Biochemist: The target is ribosome-binding factor A from Bacteroidota: MDSVRQQKVSALIKRELATIFLDVAKSKLGGAFITVTQVRVTSDMSLARVYLSLFVKGEKEELLNQVKEIKGYIRGVLGKRLAKDLRKIPDLQFYIDDSLDYAAEIDRLLK

The starting nanobody, numbered sequentially, is: QVQLVESGGGLVQPGRSLRLSCAASGYSIDILLMAWYRQAPGKQRELVASIFPDGSAKYADSVKGRFTISRDNGKNTVYLQMNSLKPEDTAVYYCNVLFFDYWGQGTQVTVSS

Predicted starting complex, target first:
Amino acid sequence: MDSVRQQKVSALIKRELATIFLDVAKSKLGGAFITVTQVRVTSDMSLARVYLSLFVKGEKEELLNQVKEIKGYIRGVLGKRLAKDLRKIPDLQFYIDDSLDYAAEIDRLLK
Amino acid sequence: QVQLVESGGGLVQPGRSLRLSCAASGYSIDILLMAWYRQAPGKQRELVASIFPDGSAKYADSVKGRFTISRDNGKNTVYLQMNSLKPEDTAVYYCNVLFFDYWGQGTQVTVSS
Repeated sequence: MDSVRQQKVSALIKRELATIFLDVAKSKLGGAFITVTQVRVTSDMSLARVYLSLFVKGEKEELLNQVKEIKGYIRGVLGKRLAKDLRKIPDLQFYIDDSLDYAAEIDRLLK
Repeated sequence: QVQLVESGGGLVQPGRSLRLSCAASGYSIDILLMAWYRQAPGKQRELVASIFPDGSAKYADSVKGRFTISRDNGKNTVYLQMNSLKPEDTAVYYCNVLFFDYWGQGTQVTVSS
């Protein structure tokens, strides 16, 4: 069970990472569409586990490896954007989330 | 931060048409799932239409046959053509990247006699 603080920090990180991935998808990742589906922050705030749904034609694991290669850049940008909200930016770990079916979720939201 | 600017709203009579535009800046929309949402006074924001990178589109039942979402990747812009407008379509309309929780000012559409 995540604390209220963990939930709040996770939400902040999730929102900012979504926009960071928009920027880096074009410039550094070959134009992939990346959805941040979940962020889980540890109780000591040292680590954020980031779950990504990848909408790509190619290999998802290769894209994940590219994301990992630019983790330092992503964390640096995240730190700048959240400097007034957090004293310490967690380290980031990235995981593929294969559970999101984009077409099905759109149909659910459209009713 | 994400920059999406909605425009093209206005006051129109029932049965008329409007075309909304959503200009993106700072990043390319060509590989993105894009969407239009609307929010009527006192109601929750709802998804109206979405468009995949290949141009295929999905619509809410309430607008199907009347609204058309489209994209022009060369202009980095998404459109919503709204035909046969009804008073029930009155809302602030927002565009966004699908599933993003980051919202601009929107554009007001008012359908009234």

Structural biologist: Every structure and outcome here is a model's prediction, plausible but untested by experiment.

Biochemist: What happens with binder mutations leucine 32 to valine and lysine 58 to tryptophan?

Structural biologist: Leu32 touches target Leu22 and Phe33; Lys58 meets target Ala103 and Ile106 and salt-bridges Asp107. The predicted effect is strongly negative, with no reliable pose. Losing the charge pair may contribute.

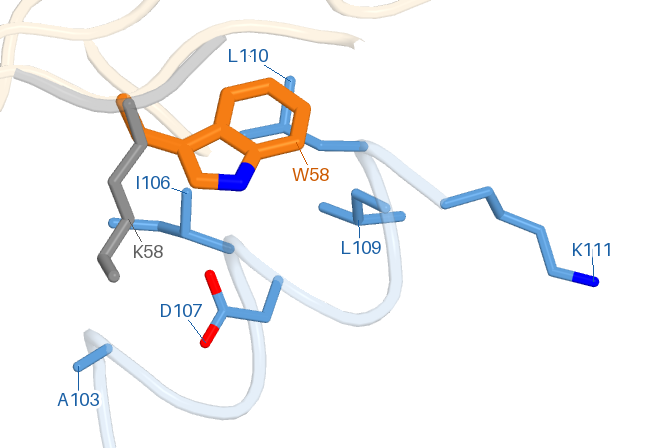
Lysine 58 to tryptophan on the earlier pose near target Asp107, with old side chains gray, new orange and target residues blue. Here and below, any dashes link polar atoms that lie close in one sampled model; the discussion ignores those that don't recur across predictions.

Biochemist: What about glycine 26 to histidine, serine 28 to aspartate and phenylalanine 99 to valine?

Structural biologist: Gly26 grazes target Asp23, Ser28 meets target Lys26, and Phe99 lies against target Thr35, Leu100, Tyr102, Glu105 and Leu109. Predicted binding falls sharply, and the placement is uncertain. Valine probably cannot span that ring's patch, though no mutation is isolated.

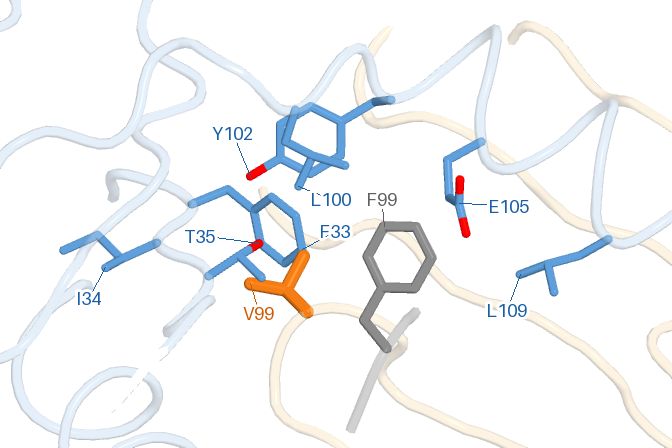
Phenylalanine 99 to valine on the earlier pose, near target Leu100 and Tyr102.

Biochemist: And leucine 33 to isoleucine, in CDR1?

Structural biologist: Leu33 sits against target Phe33, Phe55 and Tyr102. The modelled interface improves, making this the working design. Isoleucine keeps those partners, and binder Ser50 gains target Ile106. Branching nearer the backbone may fit this aromatic cluster better.

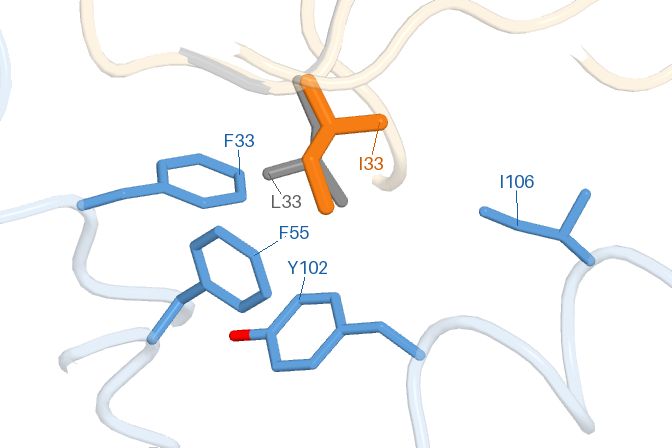
Leucine 33 to isoleucine among target Phe33, Phe55 and Tyr102.

Biochemist: Suppose we combine serine 28 to aspartate, isoleucine 31 to phenylalanine and leucine 32 to valine?

Structural biologist: On the target, Ser28 touches Lys26; Ile31 touches Gly31, Ala32 and Phe33; and Leu32 touches Leu22 and Phe33. The predicted effect is positive, and all three stay. Binder Asp28 salt-bridges target Lys26, Phe31 additionally reaches target Ala25, and Val32 keeps only target Phe33. Charge pairing and broader loop coverage may both help.

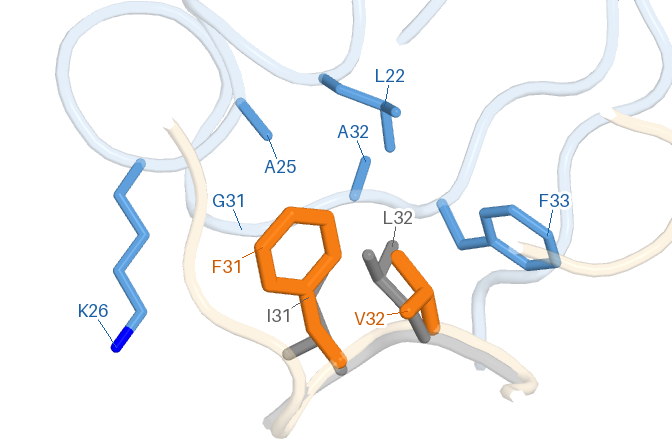
Isoleucine 31 to phenylalanine and leucine 32 to valine, near target Ala25 and Phe33.

Biochemist: Does the binder's tyrosine 102 to phenylalanine matter?

Structural biologist: That tyrosine only brushes target Arg15. Predicted binding is essentially unchanged, so the working design stands. Phenylalanine makes no lasting contact, suggesting a peripheral position.

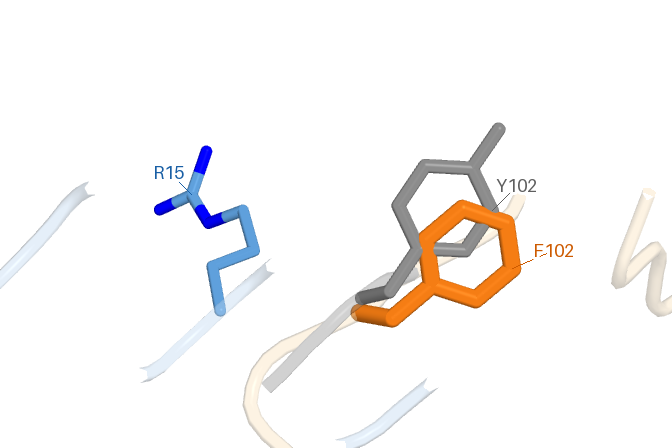
Binder tyrosine 102 to phenylalanine near target Arg15.

Biochemist: How about glycine 26 to tyrosine, aspartate 28 to phenylalanine and phenylalanine 100 to histidine?

Structural biologist: Gly26 skims target Asp23, Asp28 pairs with target Lys26, and Phe100 rests on target Ala18 and Leu22. The modelled interface deteriorates severely, leaving no trustworthy pose. Removing a salt bridge and putting a polar ring on nonpolar helix residues could both cost.

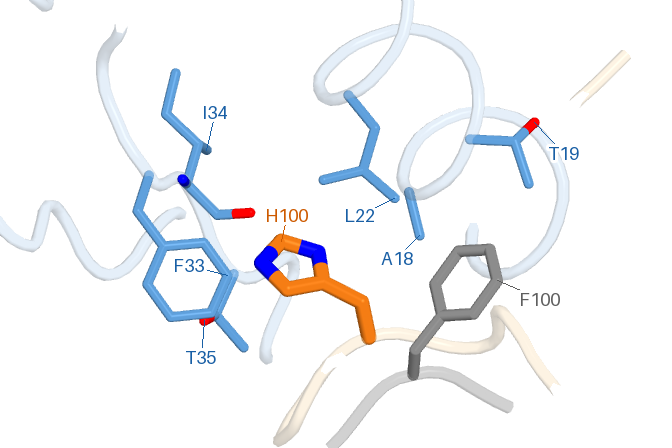
Phenylalanine 100 to histidine on the earlier pose, near target Ala18 and Leu22.

Biochemist: What does leucine 98 to methionine do in CDR3?

Structural biologist: Leu98 contacts target Ile106. The mutation is predicted to boost binding and joins the working design. Methionine keeps that contact, binder Phe99 gains it, and Lys58 shifts from target Ile106 to Leu110. A flexible chain may let its neighbours settle.

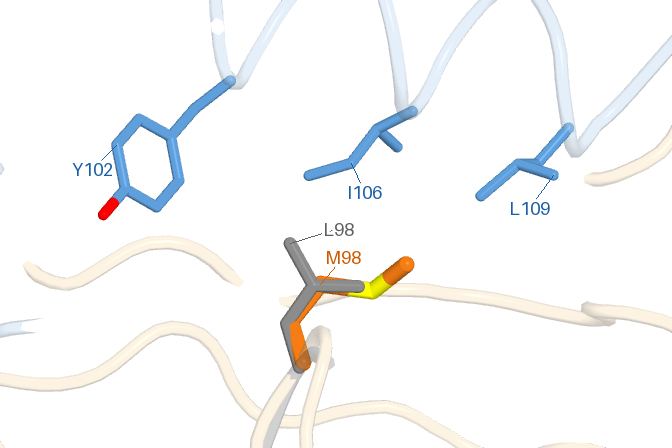
Leucine 98 to methionine beside target Ile106.

Biochemist: And glycine 26 to serine?

Structural biologist: Gly26 hardly reaches target Asp23. The predicted effect is strongly negative. Serine finds no steady partner, while binder Phe31 loses target Ala32 and Phe33, and Ile33 loses target Phe55. CDR1 may be shifting in this background.

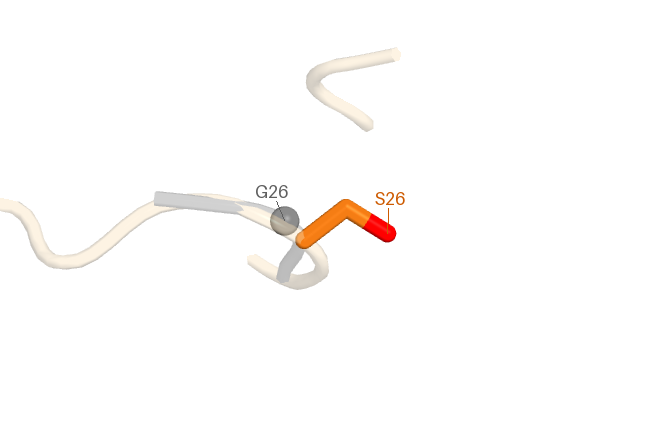
Glycine 26 to serine, with the old binder overlaid on the new pose.

Biochemist: What if glycine 26 to serine comes with phenylalanine 31 to tyrosine and phenylalanine 100 to valine?

Structural biologist: Gly26 borders target Asp23, Phe31 covers target Ala25 and Gly31 through Phe33, and Phe100 meets target Ala18 and Leu22. The modelled interface holds level, and nothing is adopted. Binder Tyr31 adds a hydrogen bond to target Leu22's backbone, while Val100 barely reaches the helix. The companion mutations apparently offset serine's cost.

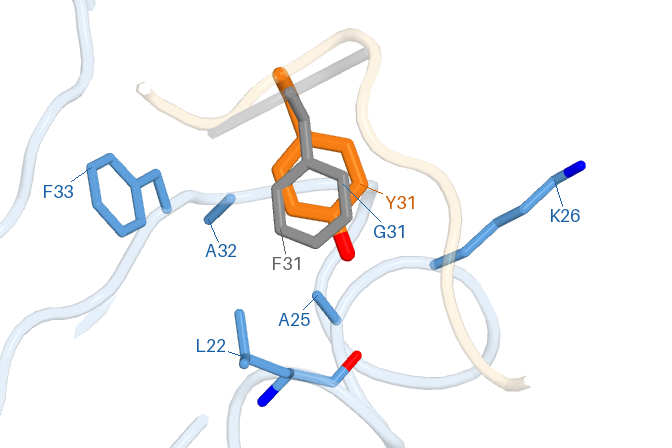
Phenylalanine 31 to tyrosine near target Leu22 and Ala25.

Biochemist: Next, methionine 98 to isoleucine with phenylalanine 100 to leucine?

Structural biologist: Met98 touches target Ile106; Phe100 touches target Ala18 and Leu22. The modelled interface improves, and both carry forward. Binder Leu100 retains the ring's partners, while Ile98 adds target Phe33 and Tyr102. That wider hydrophobic packing may help, though credit cannot be divided.

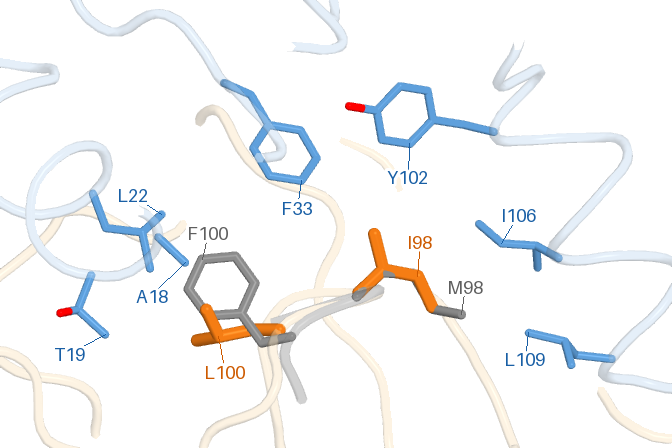
Methionine 98 to isoleucine and phenylalanine 100 to leucine, near target Leu22, Phe33 and Ile106.

Biochemist: Now glycine 26 to aspartate, isoleucine 33 to proline and serine 50 to alanine?

Structural biologist: Gly26 grazes target Leu22 and Asp23, Ile33 contacts the target's aromatic cluster and Ile106, and Ser50 brushes that same Ile106. Predicted binding drops steeply, without a dependable pose. Proline could distort the backbone, among other possible causes.

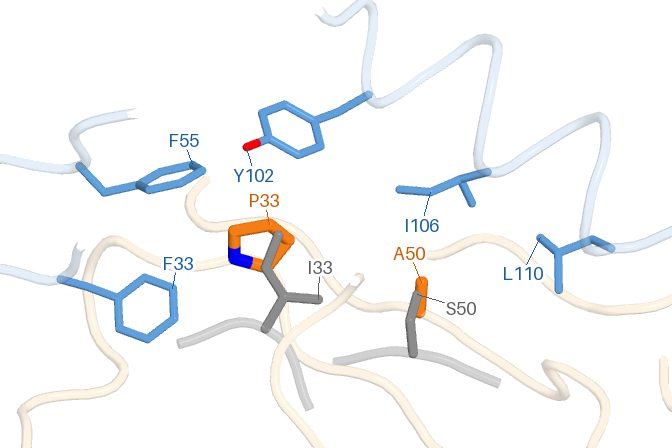
Isoleucine 33 to proline and serine 50 to alanine, near target Phe55 and Ile106.

Biochemist: How do isoleucine 33 to phenylalanine and tyrosine 59 to arginine fare?

Structural biologist: Ile33 meets target Phe33, Phe55, Tyr102 and Ile106; Tyr59 skims target Leu110. The predicted effect is very negative. Both replacements keep those contacts, but binder Phe31 loses target Ala25, Ala32 and Phe33. The added bulk may displace CDR1.

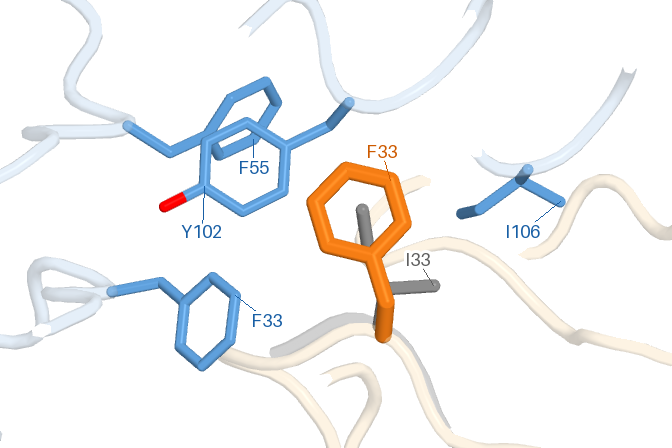
Isoleucine 33 to phenylalanine among target Phe33, Phe55 and Tyr102.

Biochemist: And tyrosine 27 to leucine, proline 53 to leucine and isoleucine 98 to phenylalanine?

Structural biologist: Tyr27 rests on target Leu22, Pro53 on target Phe55, and Ile98 on target Phe33, Tyr102 and Ile106. The modelled interface deteriorates badly, and no convincing pose emerges. Crowding at 98 or a looser CDR2 might be responsible.

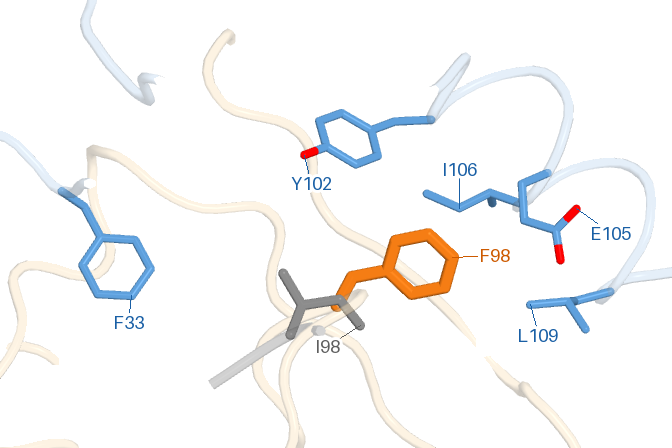
Isoleucine 98 to phenylalanine near target Tyr102 and Ile106.

Biochemist: What about glycine 26 to aspartate, serine 50 to alanine and tyrosine 59 to lysine?

Structural biologist: The old residues lightly touch the target, Gly26 at Leu22 and Asp23, Ser50 at Ile106, and Tyr59 at Leu110. This variant is predicted to diminish binding greatly. Binder Ala50 packs against target Ile106, but Lys58 loses target Leu110 and Ile98 loses target Tyr102. Aspartate beside target Asp23 may also be repelled.

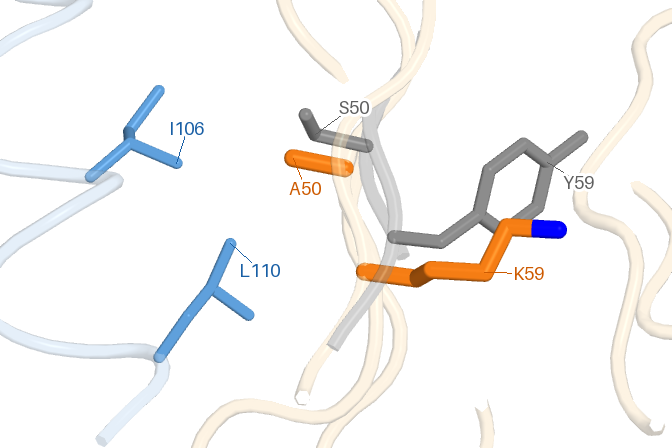
Serine 50 to alanine and tyrosine 59 to lysine, near target Ile106 and Leu110.

Biochemist: Phenylalanine 52 to tyrosine, in CDR2?

Structural biologist: Phe52 lies on target Ala103 and Ile106. The predicted effect is strongly negative. Tyrosine keeps only Ile106, which binder Leu47 loses. The hydroxyl may suit this nonpolar helix face poorly.

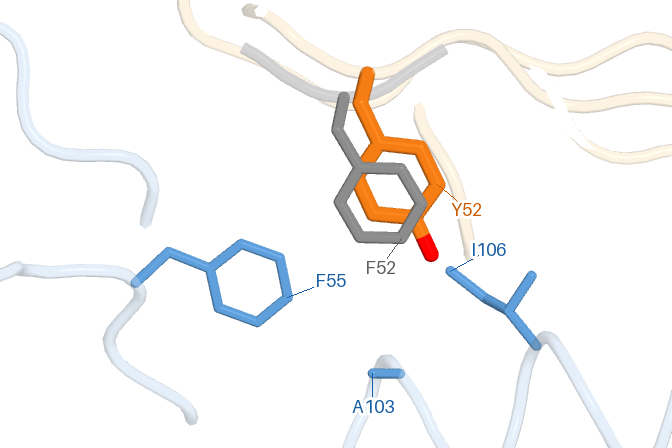
Phenylalanine 52 to tyrosine beside target Ala103 and Ile106.

Biochemist: And lysine 58 to tyrosine?

Structural biologist: Lys58 touches target Ala103 and Leu110 and salt-bridges Asp107. The modelled interface deteriorates. Tyrosine merely brushes Leu110, and like tryptophan it lacks the charge that probably matters here.

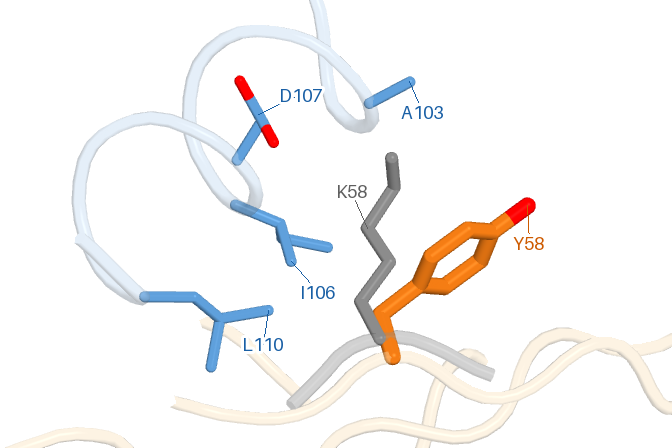
Lysine 58 to tyrosine near target Asp107 and Leu110.

Biochemist: Consider tyrosine 27 to histidine, isoleucine 33 to valine and isoleucine 98 to valine.

Structural biologist: Tyr27 contacts target Leu22; both isoleucines contact target Phe33, Tyr102 and Ile106, with Ile33 also reaching Phe55. Predicted binding suffers heavily. Binder His27 hydrogen-bonds to target Asp23, but Val33 keeps only target Phe33 and Val98 only target Ile106. The shorter chains probably underfill the centre.

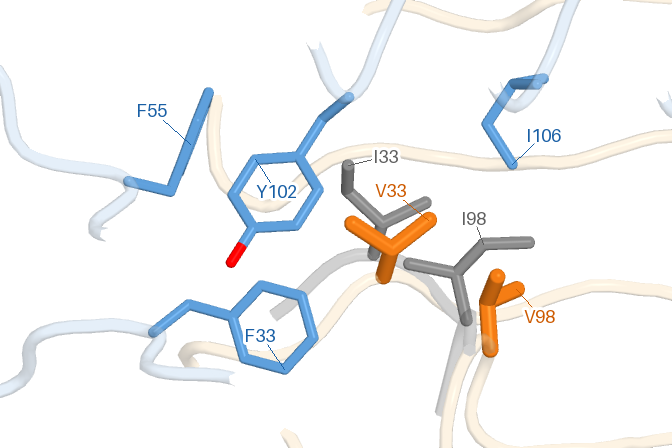
Isoleucines 33 and 98 to valine, near target Phe33, Tyr102 and Ile106.

Biochemist: What follows from phenylalanine 99 to tyrosine?

Structural biologist: Phe99 sits against target Leu100, Tyr102 and Glu105. The modelled interface deteriorates markedly. Tyrosine adds target Thr35, but binder Leu47, Lys58 and Ile98 lose contacts along the target's C-terminal helix. Accommodating the hydroxyl may shift the binder.

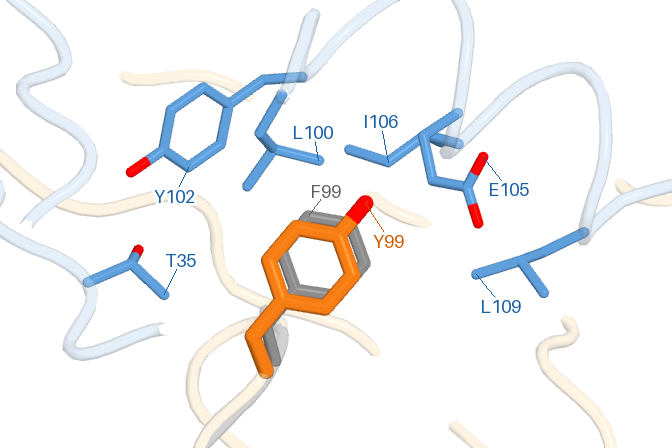
Phenylalanine 99 to tyrosine near target Thr35, Leu100 and Tyr102.

Biochemist: And valine 32 to leucine?

Structural biologist: Val32 touches target Phe33. Restoring leucine is predicted to diminish binding. It regains target Leu22, which binder Val2 loses, so the smaller residue may leave neighbours room here.

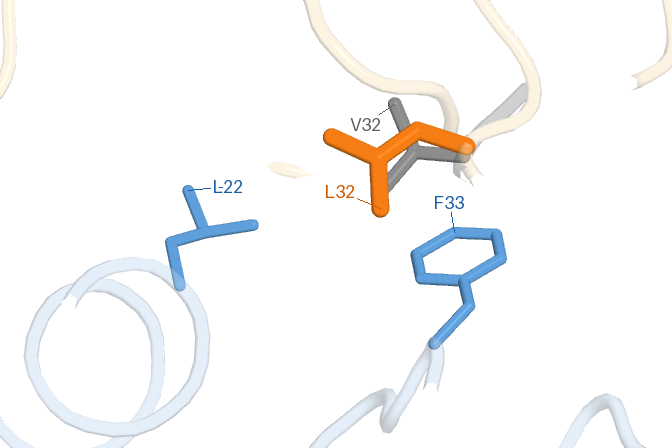
Valine 32 to leucine beside target Leu22 and Phe33.

Biochemist: Which design comes out best overall?

Structural biologist: The working design with Asp28, Phe31, Val32, Ile33, Ile98 and Leu100. Its confidently modelled interface improves greatly on the start: QVQLVESGGGLVQPGRSLRLSCAASGYDIDFVIMAWYRQAPGKQRELVASIFPDGSAKYADSVKGRFTISRDNGKNTVYLQMNSLKPEDTAVYYCNVIFLDYWGQGTQVTVSS

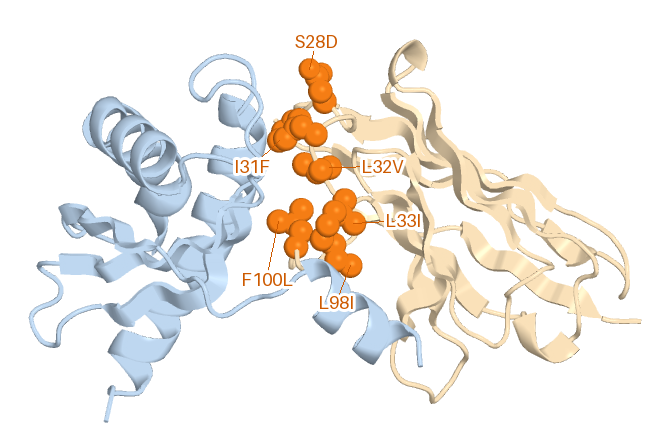
The final complex, target pale blue and binder pale orange, with changed side chains as orange spheres.

Biochemist: So what does this target want?

Structural biologist: The predictions favor closely fitted hydrophobic side chains. Binder Ile33 and Ile98 fill the centre around target Phe33, Tyr102 and Ile106, with compact Val32 alongside. Binder Phe31 covers the target's Gly31 loop, Tyr27 and Leu100 cover target Leu22, and Phe52 and Phe99 lie along the target's C-terminal helix. At the edges, binder Lys58 pairs with target Asp107, and Asp28 sits by target Lys26, though that salt bridge is absent from the final model.

They disfavor hydroxyls on the rings at binder positions 52 and 99, and aromatics at 58. Variants with rings or valines at 33 or 98 also fare poorly, though always alongside other mutations. Binder Gly26 is safest kept, since only one combination tolerates its replacement.